Interviewer: The target is an ASCH domain-containing protein from Bacillota: MKISEFWQGFKKEYAIETDSYAAYAFGVDEDELAQLVLSGKKTATSSLYLAYEFENEPLPQVGAYNMILDSQEQPVCITQTKKVYLCPYNEITAEFAKKEGEGDLSLHYWQVVHEAFFQSVCHEMGTKFSPEMLVVCEEFVCLYPKSFPR

The starting binder is: EYRIFGFYDPSSFQYRLMIMKDLFKLVLRLREQGASPEEIIAAVEKKLEKFKGYPDYDRLIRIFERIIRQ

Backbone model:
Amino acid sequence: MKISEFWQGFKKEYAIETDSYAAYAFGVDEDELAQLVLSGKKTATSSLYLAYEFENEPLPQVGAYNMILDSQEQPVCITQTKKVYLCPYNEITAEFAKKEGEGDLSLHYWQVVHEAFFQSVCHEMGTKFSPEMLVVCEEFVCLYPKSFPR
Amino acid sequence: EYRIFGFYDPSSFQYRLMIMKDLFKLVLRLREQGASPEEIIAAVEKKLEKFKGYPDYDRLIRIFERIIRQ
Repeated sequence: MKISEFWQGFKKEYAIETDSYAAYAFGVDEDELAQLVLSGKKTATSSLYLAYEFENEPLPQVGAYNMILDSQEQPVCITQTKKVYLCPYNEITAEFAKKEGEGDLSLHYWQVVHEAFFQSVCHEMGTKFSPEMLVVCEEFVCLYPKSFPR
Repeated sequence: EYRIFGFYDPSSFQYRLMIMKDLFKLVLRLREQGASPEEIIAAVEKKLEKFKGYPDYDRLIRIFERIIRQ
């Protein structure tokens, strides 16, 4: 199915009047991550607040729509951002790590990936990562297609 | 805002950060599996091939080469 056809189906089902959305595939494990989002097992993502400030970029917005594509760029699902909040890195909980839904779902896995990632982002900005730095926590729900509970 | 393929813009800041993070996960996985730095660099470059010509491409390549060779 074409991206535009998938979006029109969503618009019809939810009486959506906007054509404003992002469409993308994940950078790795594209099919697996798309299925985690579709099934409701992945409902969060995170990034470093300072990166947004450094680049003068707006934060993710509550209400934003995202279309997740598979490895063949075919639409899998549409999410809507429900929460955006700032949390110090050292206060990120195991519950949030589970919502991000990757690896073994543990806080340890989340910390290994995000410390390395945030250190590299900080390095590019000419600054040093510290555990007190704010993380942008984005939580979302899969709206389309309607999924059965599992 | 969207593109012909329904993308915002392949250079969008949120998307670039997501791609960076996803590639860190690939690096960690390949290291755990015992891949050489050269093998890991090749895998990252393959994943980034579709982004060649976008604003963050050269930066992403330099970042990962530095990380992989440390």

Designer: Every structure and outcome here reflects a computed view of the interface, not a laboratory measurement.

Interviewer: What do Phe13Asn, Leu17Tyr, Met20Ala and Arg29Tyr do in the binder's first helix?

Designer: The modelled interface deteriorates sharply, with no reliable placement of the binder. Originally, Phe13 and Leu17 rest against target Ala51 and Tyr52, Met20 meets target Phe117, and Arg29 pairs with target Asp29. Disrupted hydrophobic packing is plausible, but no single replacement can be blamed.

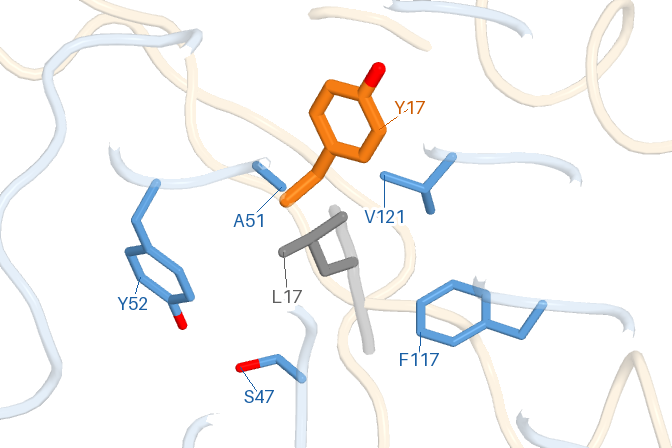
Leu17Tyr is overlaid on the earlier pose, old side chain gray and new orange, with target residues including Ala51, Tyr52 and Phe117 in blue. Here and below, any dashes link polar atoms that lie close in one sampled model; a bond that most other predictions lack is treated as absent in the text.

Interviewer: Back on the starting design, what about Phe24Lys and Leu28Met?

Designer: They come out far behind in the prediction, again without a trustworthy pose. Phe24 covers target Ala116 and Phe117, and Leu28 covers target Val113. A charged lysine probably suits that nonpolar surface poorly.

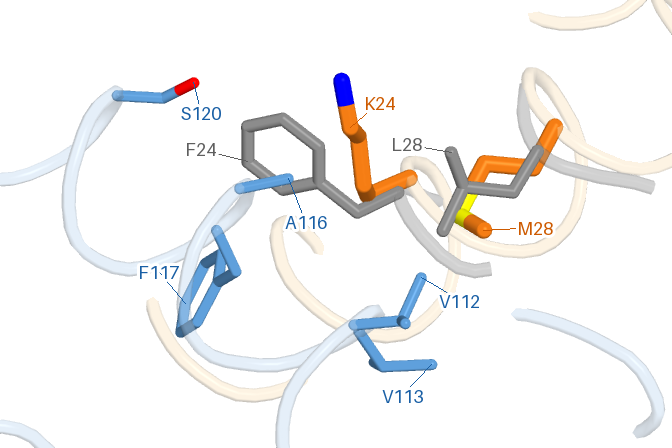
Phe24Lys and Leu28Met appear with target Val113, Ala116 and Phe117.

Interviewer: And Lys21His, Phe24Ile, Lys25Tyr and Arg66Asn?

Designer: This is expected to be a much weaker binder. His21 keeps a hydrogen bond to target His114 but loses those to Ser46 and the salt bridge to Glu100. Ile24 and Tyr25 add packing, though the bridge to target Glu102 goes. In the binder's third helix, Asn66 releases target His123 and Glu124. Together, the losses may outweigh the gains.

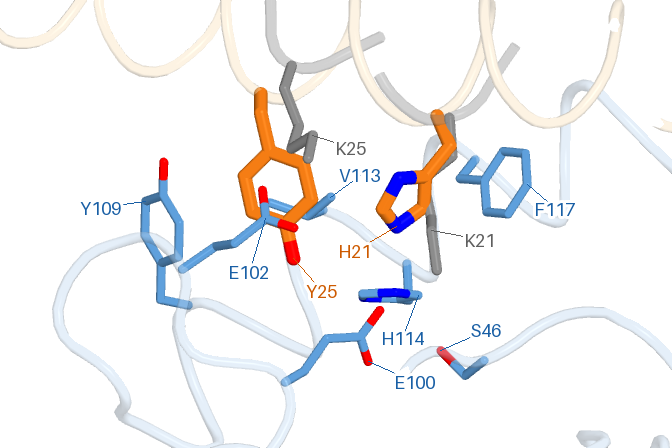
Lys21His and Lys25Tyr are shown with target Ser46, Glu100, Glu102 and His114.

Interviewer: How do Tyr15Lys, Met20Leu, Lys25Glu and Arg66Asn fare?

Designer: They fall far behind the start in the prediction, and the binder moves. Lys15 loses the ring's contact with target Tyr24, while Leu20 still meets target Phe117. Glu25 puts a negative charge beside target Glu102, and position 66 disengages again. Both could contribute.

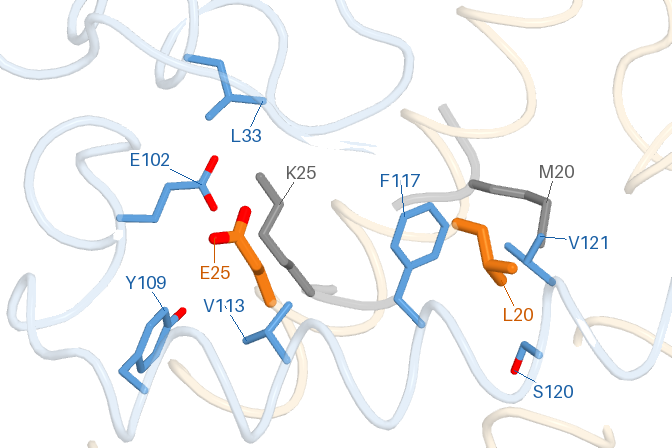
Lys25Glu and Met20Leu appear with target Glu102, Val113 and Phe117.

Interviewer: What follows from Phe13Gln, Leu17Met, Leu23Ile and Arg29His?

Designer: The modelled interface deteriorates badly, leaving the pose too uncertain to read new contacts. As in the first step, binder position 13 turns polar while 17 and 29 also change, so the causes remain entangled.

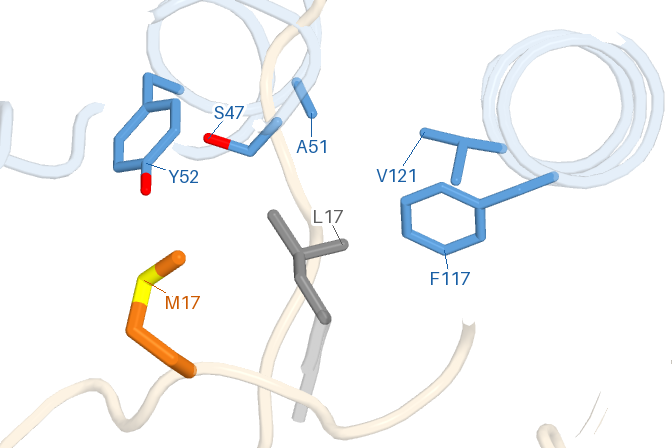
Leu17Met is overlaid on the earlier pose near target Ala51, Tyr52 and Phe117.

Interviewer: What about Asp22Gln and Leu28His, both in the first helix?

Designer: The pair comes out ahead in the prediction and becomes the best design so far. Gln22 gives up a hydrogen bond to the backbone of target Gly27 but keeps Val28 and reaches Leu33. His28 lies against target Tyr109 and Val112, where leucine met Val113. Binder Leu17 also trades target Tyr52 for Val121. The longer glutamine and the histidine ring may fit better, though neither is tested alone.

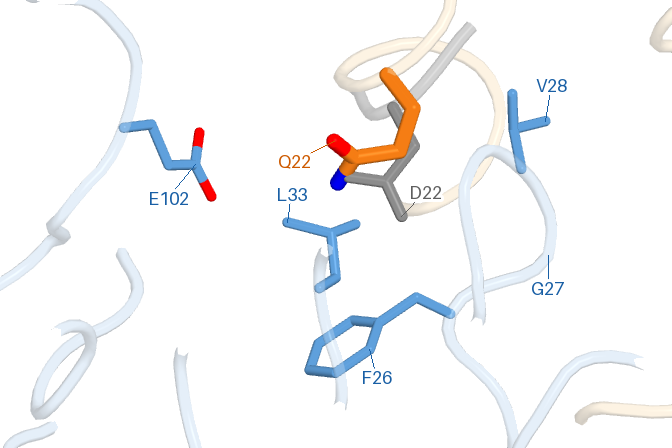
Asp22Gln is shown with target Gly27, Val28 and Leu33.

Interviewer: Building on that, what do Gly6Ala and Phe7Tyr do in the binder's opening loop?

Designer: The prediction is essentially unchanged, so neither is kept. Tyr7 extends from target Tyr24 to Ala25 and Glu73, without evident benefit. Position 6 makes no lasting contact either way.

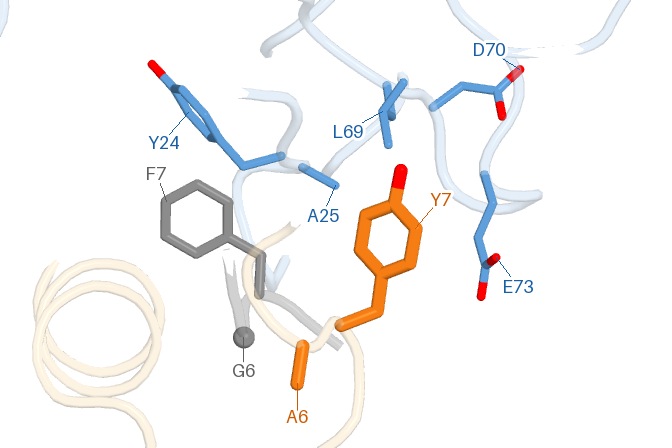
Phe7Tyr and Gly6Ala appear near target Tyr24, Ala25 and Glu73, with the old binder overlaid on the new pose.

Interviewer: And Phe7Tyr with Asp9Asn and Phe13Leu?

Designer: This step comes out about level and is set aside. Neither Tyr7 nor Asn9 settles on the target. Leu13 retains phenylalanine's contacts with target Ala51, Glu55 and Glu57 and adds Tyr52, suggesting that a nonpolar side chain serves here without a ring.

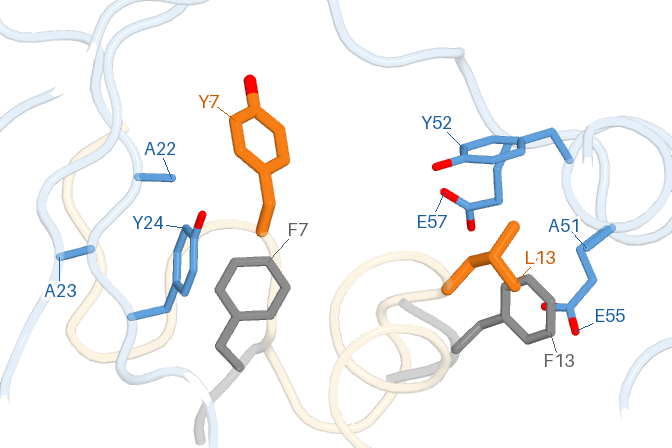
Phe13Leu and Phe7Tyr are shown with target Tyr24, Ala51, Tyr52 and Glu55.

Interviewer: What happens with Glu1Asp, Leu17Val and Phe24Ile?

Designer: The result is expected to be a weaker binder. The shorter Val17 keeps target Phe117 but loses Val121, and Ile24 exchanges target Ser120 for Val113. Both branch near the backbone, which helices tend to disfavor, so shape as well as reach may matter. Position 1 only grazes the target either way.

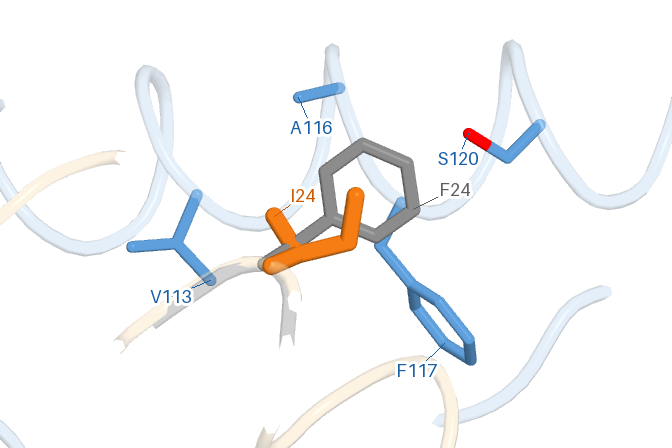
Phe24Ile appears with target Val113, Ala116, Phe117 and Ser120.

Interviewer: How about Tyr8Ser, Tyr15Phe and Lys25Tyr?

Designer: The modelled interface improves, and all three carry forward. Tyr25 gives up lysine's salt bridge but spreads across target Glu102, Tyr109, Val113 and His114, while binder Gln22 now hydrogen-bonds to that glutamate. Ser8 swaps ring packing for a backbone hydrogen bond to target Glu73, and Phe15 stays against target Gly27. Tyrosine's broad coverage may help, although it also appeared in an earlier losing combination.

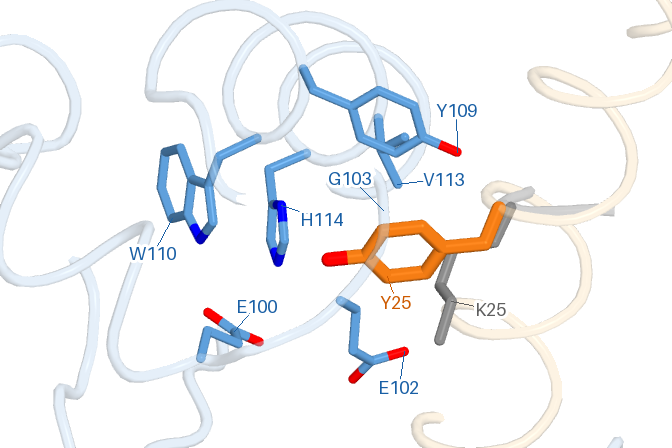
Lys25Tyr is shown with target Glu102, Tyr109, Val113 and His114.

Interviewer: From there, what do Tyr2Phe, Phe13Met and Lys21Asn give?

Designer: Roughly a tie in the prediction, so the best design so far stands. Phe2 and Met13 preserve their predecessors' contacts. Asn21 still bonds to target His114 but loses Ser46 and Glu100. The contacts don't explain why that costs so little.

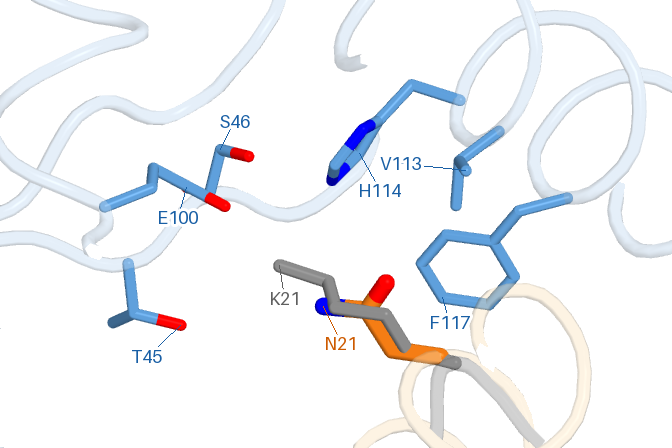
Lys21Asn appears with target Ser46, Glu100 and His114.

Interviewer: And Phe13Leu, Gln22Arg and Phe24His?

Designer: The modelled interface holds steady, and none is adopted. Leu13 covers the same patch as phenylalanine. Arg22 forms a salt bridge with target Glu102 but approaches the target's positive Lys42, perhaps cancelling the gain. His24 keeps a ring against target Ala116 and Phe117 and hydrogen-bonds to Ser120.

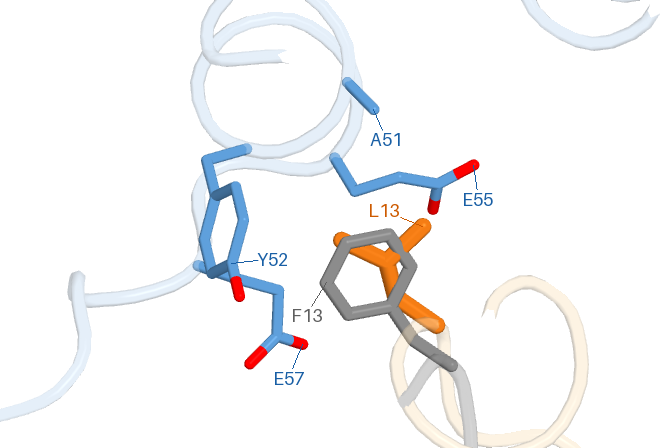
Phe13Leu is shown with target Ala51, Tyr52, Glu55 and Glu57.

Interviewer: What about Ile4Lys, Phe5Gln and Gln22Glu?

Designer: They come out neither ahead nor behind, and are dropped. Lys4 gains a salt bridge to target Glu73. Gln5 keeps its backbone bond to target Ala23 but leaves Tyr24, while Glu22 replaces a hydrogen bond to target Glu102 with neighboring like charges. These effects may offset one another.

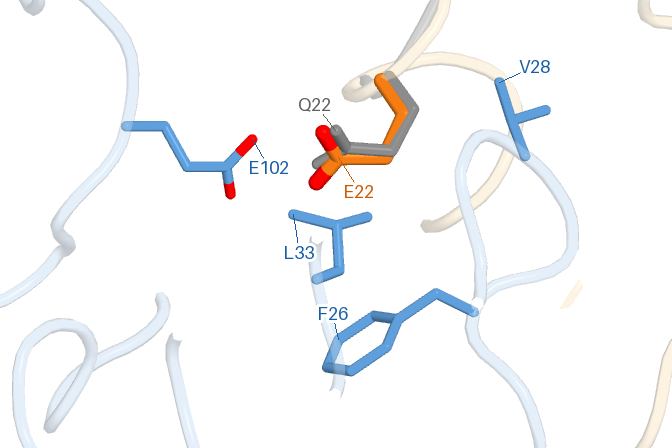
Gln22Glu appears with target Val28, Leu33 and Glu102.

Interviewer: What comes of Phe7Tyr, Asp9Asn, Pro10Met and Phe24His?

Designer: This is expected to be a stronger binder and becomes the best design so far. The opening loop rearranges: binder Arg3 loses its backbone bonds, and Ser8 pairs with the backbone of target Ala23 instead. Tyr7 lies on target Tyr24, Ala25 and Leu69. Previously idle positions engage, Asn9 bonding to the backbone of target Tyr21 and Met10 meeting target Tyr24. His24 again bonds to target Ser120. Removing proline may free the loop, since the other replacements appeared in level steps, but that is not isolated.

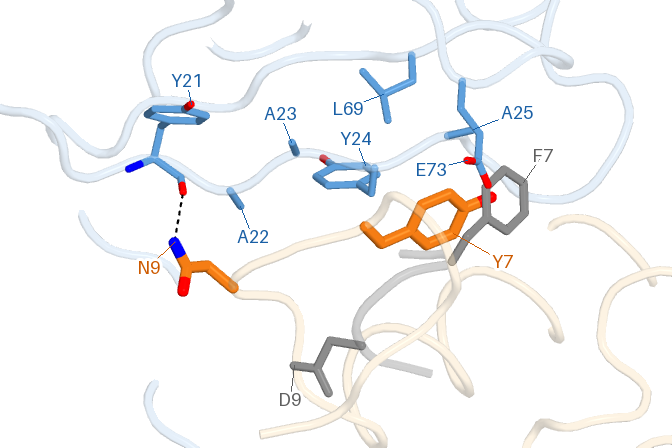
Phe7Tyr and Asp9Asn appear near target Tyr21, Tyr24 and Leu69, with the old binder overlaid on the new pose.

Interviewer: On that design, how do Tyr7Arg, Ser8Arg and Lys47Asn fare?

Designer: The prediction hardly moves, so they are left out. Arg7 retains only target Tyr24. Arg8 keeps the backbone pairing and adds bonds to the backbone of target Asp19 and Tyr21. In the second helix, Asn47 loses a salt bridge to target Asp29. Gains and losses seem to balance.

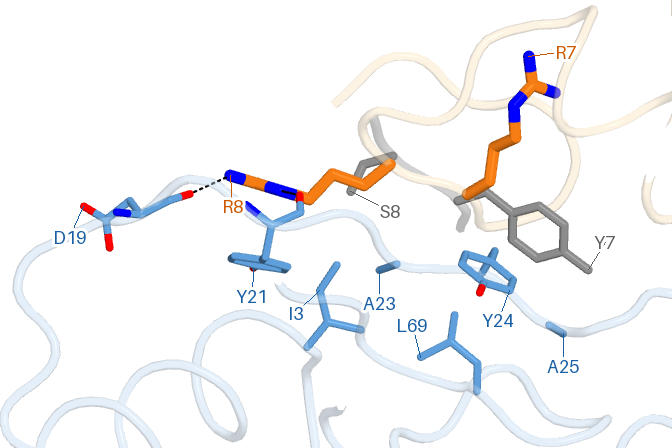
Ser8Arg and Tyr7Arg are shown with target Asp19, Tyr21, Ala23 and Tyr24.

Interviewer: And Phe5Arg, Gly6Glu and Met18Arg?

Designer: The modelled interface deteriorates. Met18 spans target Tyr24, Ala25 and Phe26, whereas arginine reaches only Tyr24. Arg5 loses target Glu73, Glu6 finds no stable partner, and binder Ser8 and Asn9 lose their bonds to the target backbone. Charge may suit this largely nonpolar patch poorly, though the loop replacements could also be responsible.

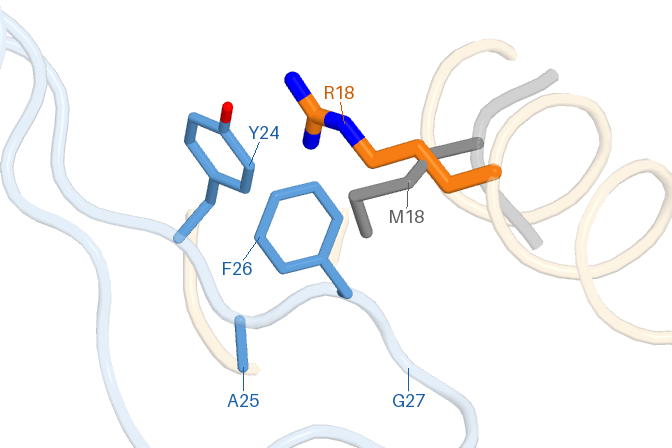
Met18Arg appears with target Tyr24, Ala25 and Phe26.

Interviewer: Which design is best overall?

Designer: The one carrying Phe7Tyr, Tyr8Ser, Asp9Asn, Pro10Met, Tyr15Phe, Asp22Gln, Phe24His, Lys25Tyr and Leu28His. It comes out far ahead of the start, with a confidently predicted interface: EYRIFGYSNMSSFQFRLMIMKQLHYLVHRLREQGASPEEIIAAVEKKLEKFKGYPDYDRLIRIFERIIRQ

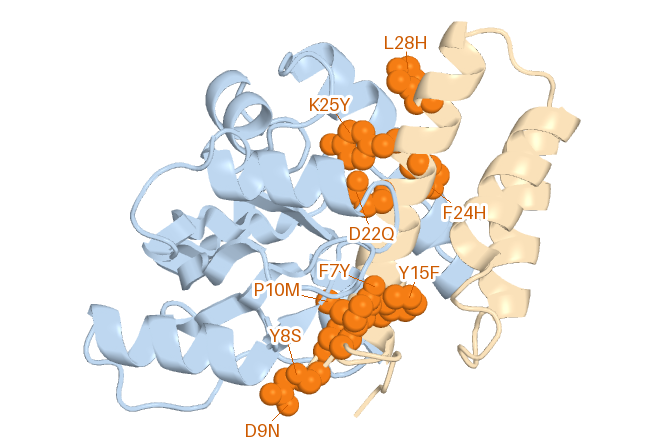
The final complex shows the target in pale blue, the binder in pale orange and side chains differing from the start as orange spheres.

Interviewer: What does this target want from a binder?

Designer: The predictions favor a first helix with nonpolar side chains at 13, 17, 18 and 20, covering target Tyr52, Phe117, Val121 and Tyr24 through Phe26. Position 13 accepts phenylalanine, leucine or methionine, while every step replacing Leu17 falls behind. Rings at 24, 25 and 28 suit the target surface from Tyr109 to Ser120. Glutamine serves at 22, though arginine and glutamate are tolerated, as is asparagine in place of the well-connected Lys21. Support comes from a loop pairing with the backbone of target Ala23, and from Arg66 meeting target Glu124.

The predictions disfavor combinations with polar amides at 13, lysine or isoleucine at 24, glutamate at 25, arginine at 18, or loss of Arg29 or Arg66. Because replacements always come in groups, each preference remains an inference.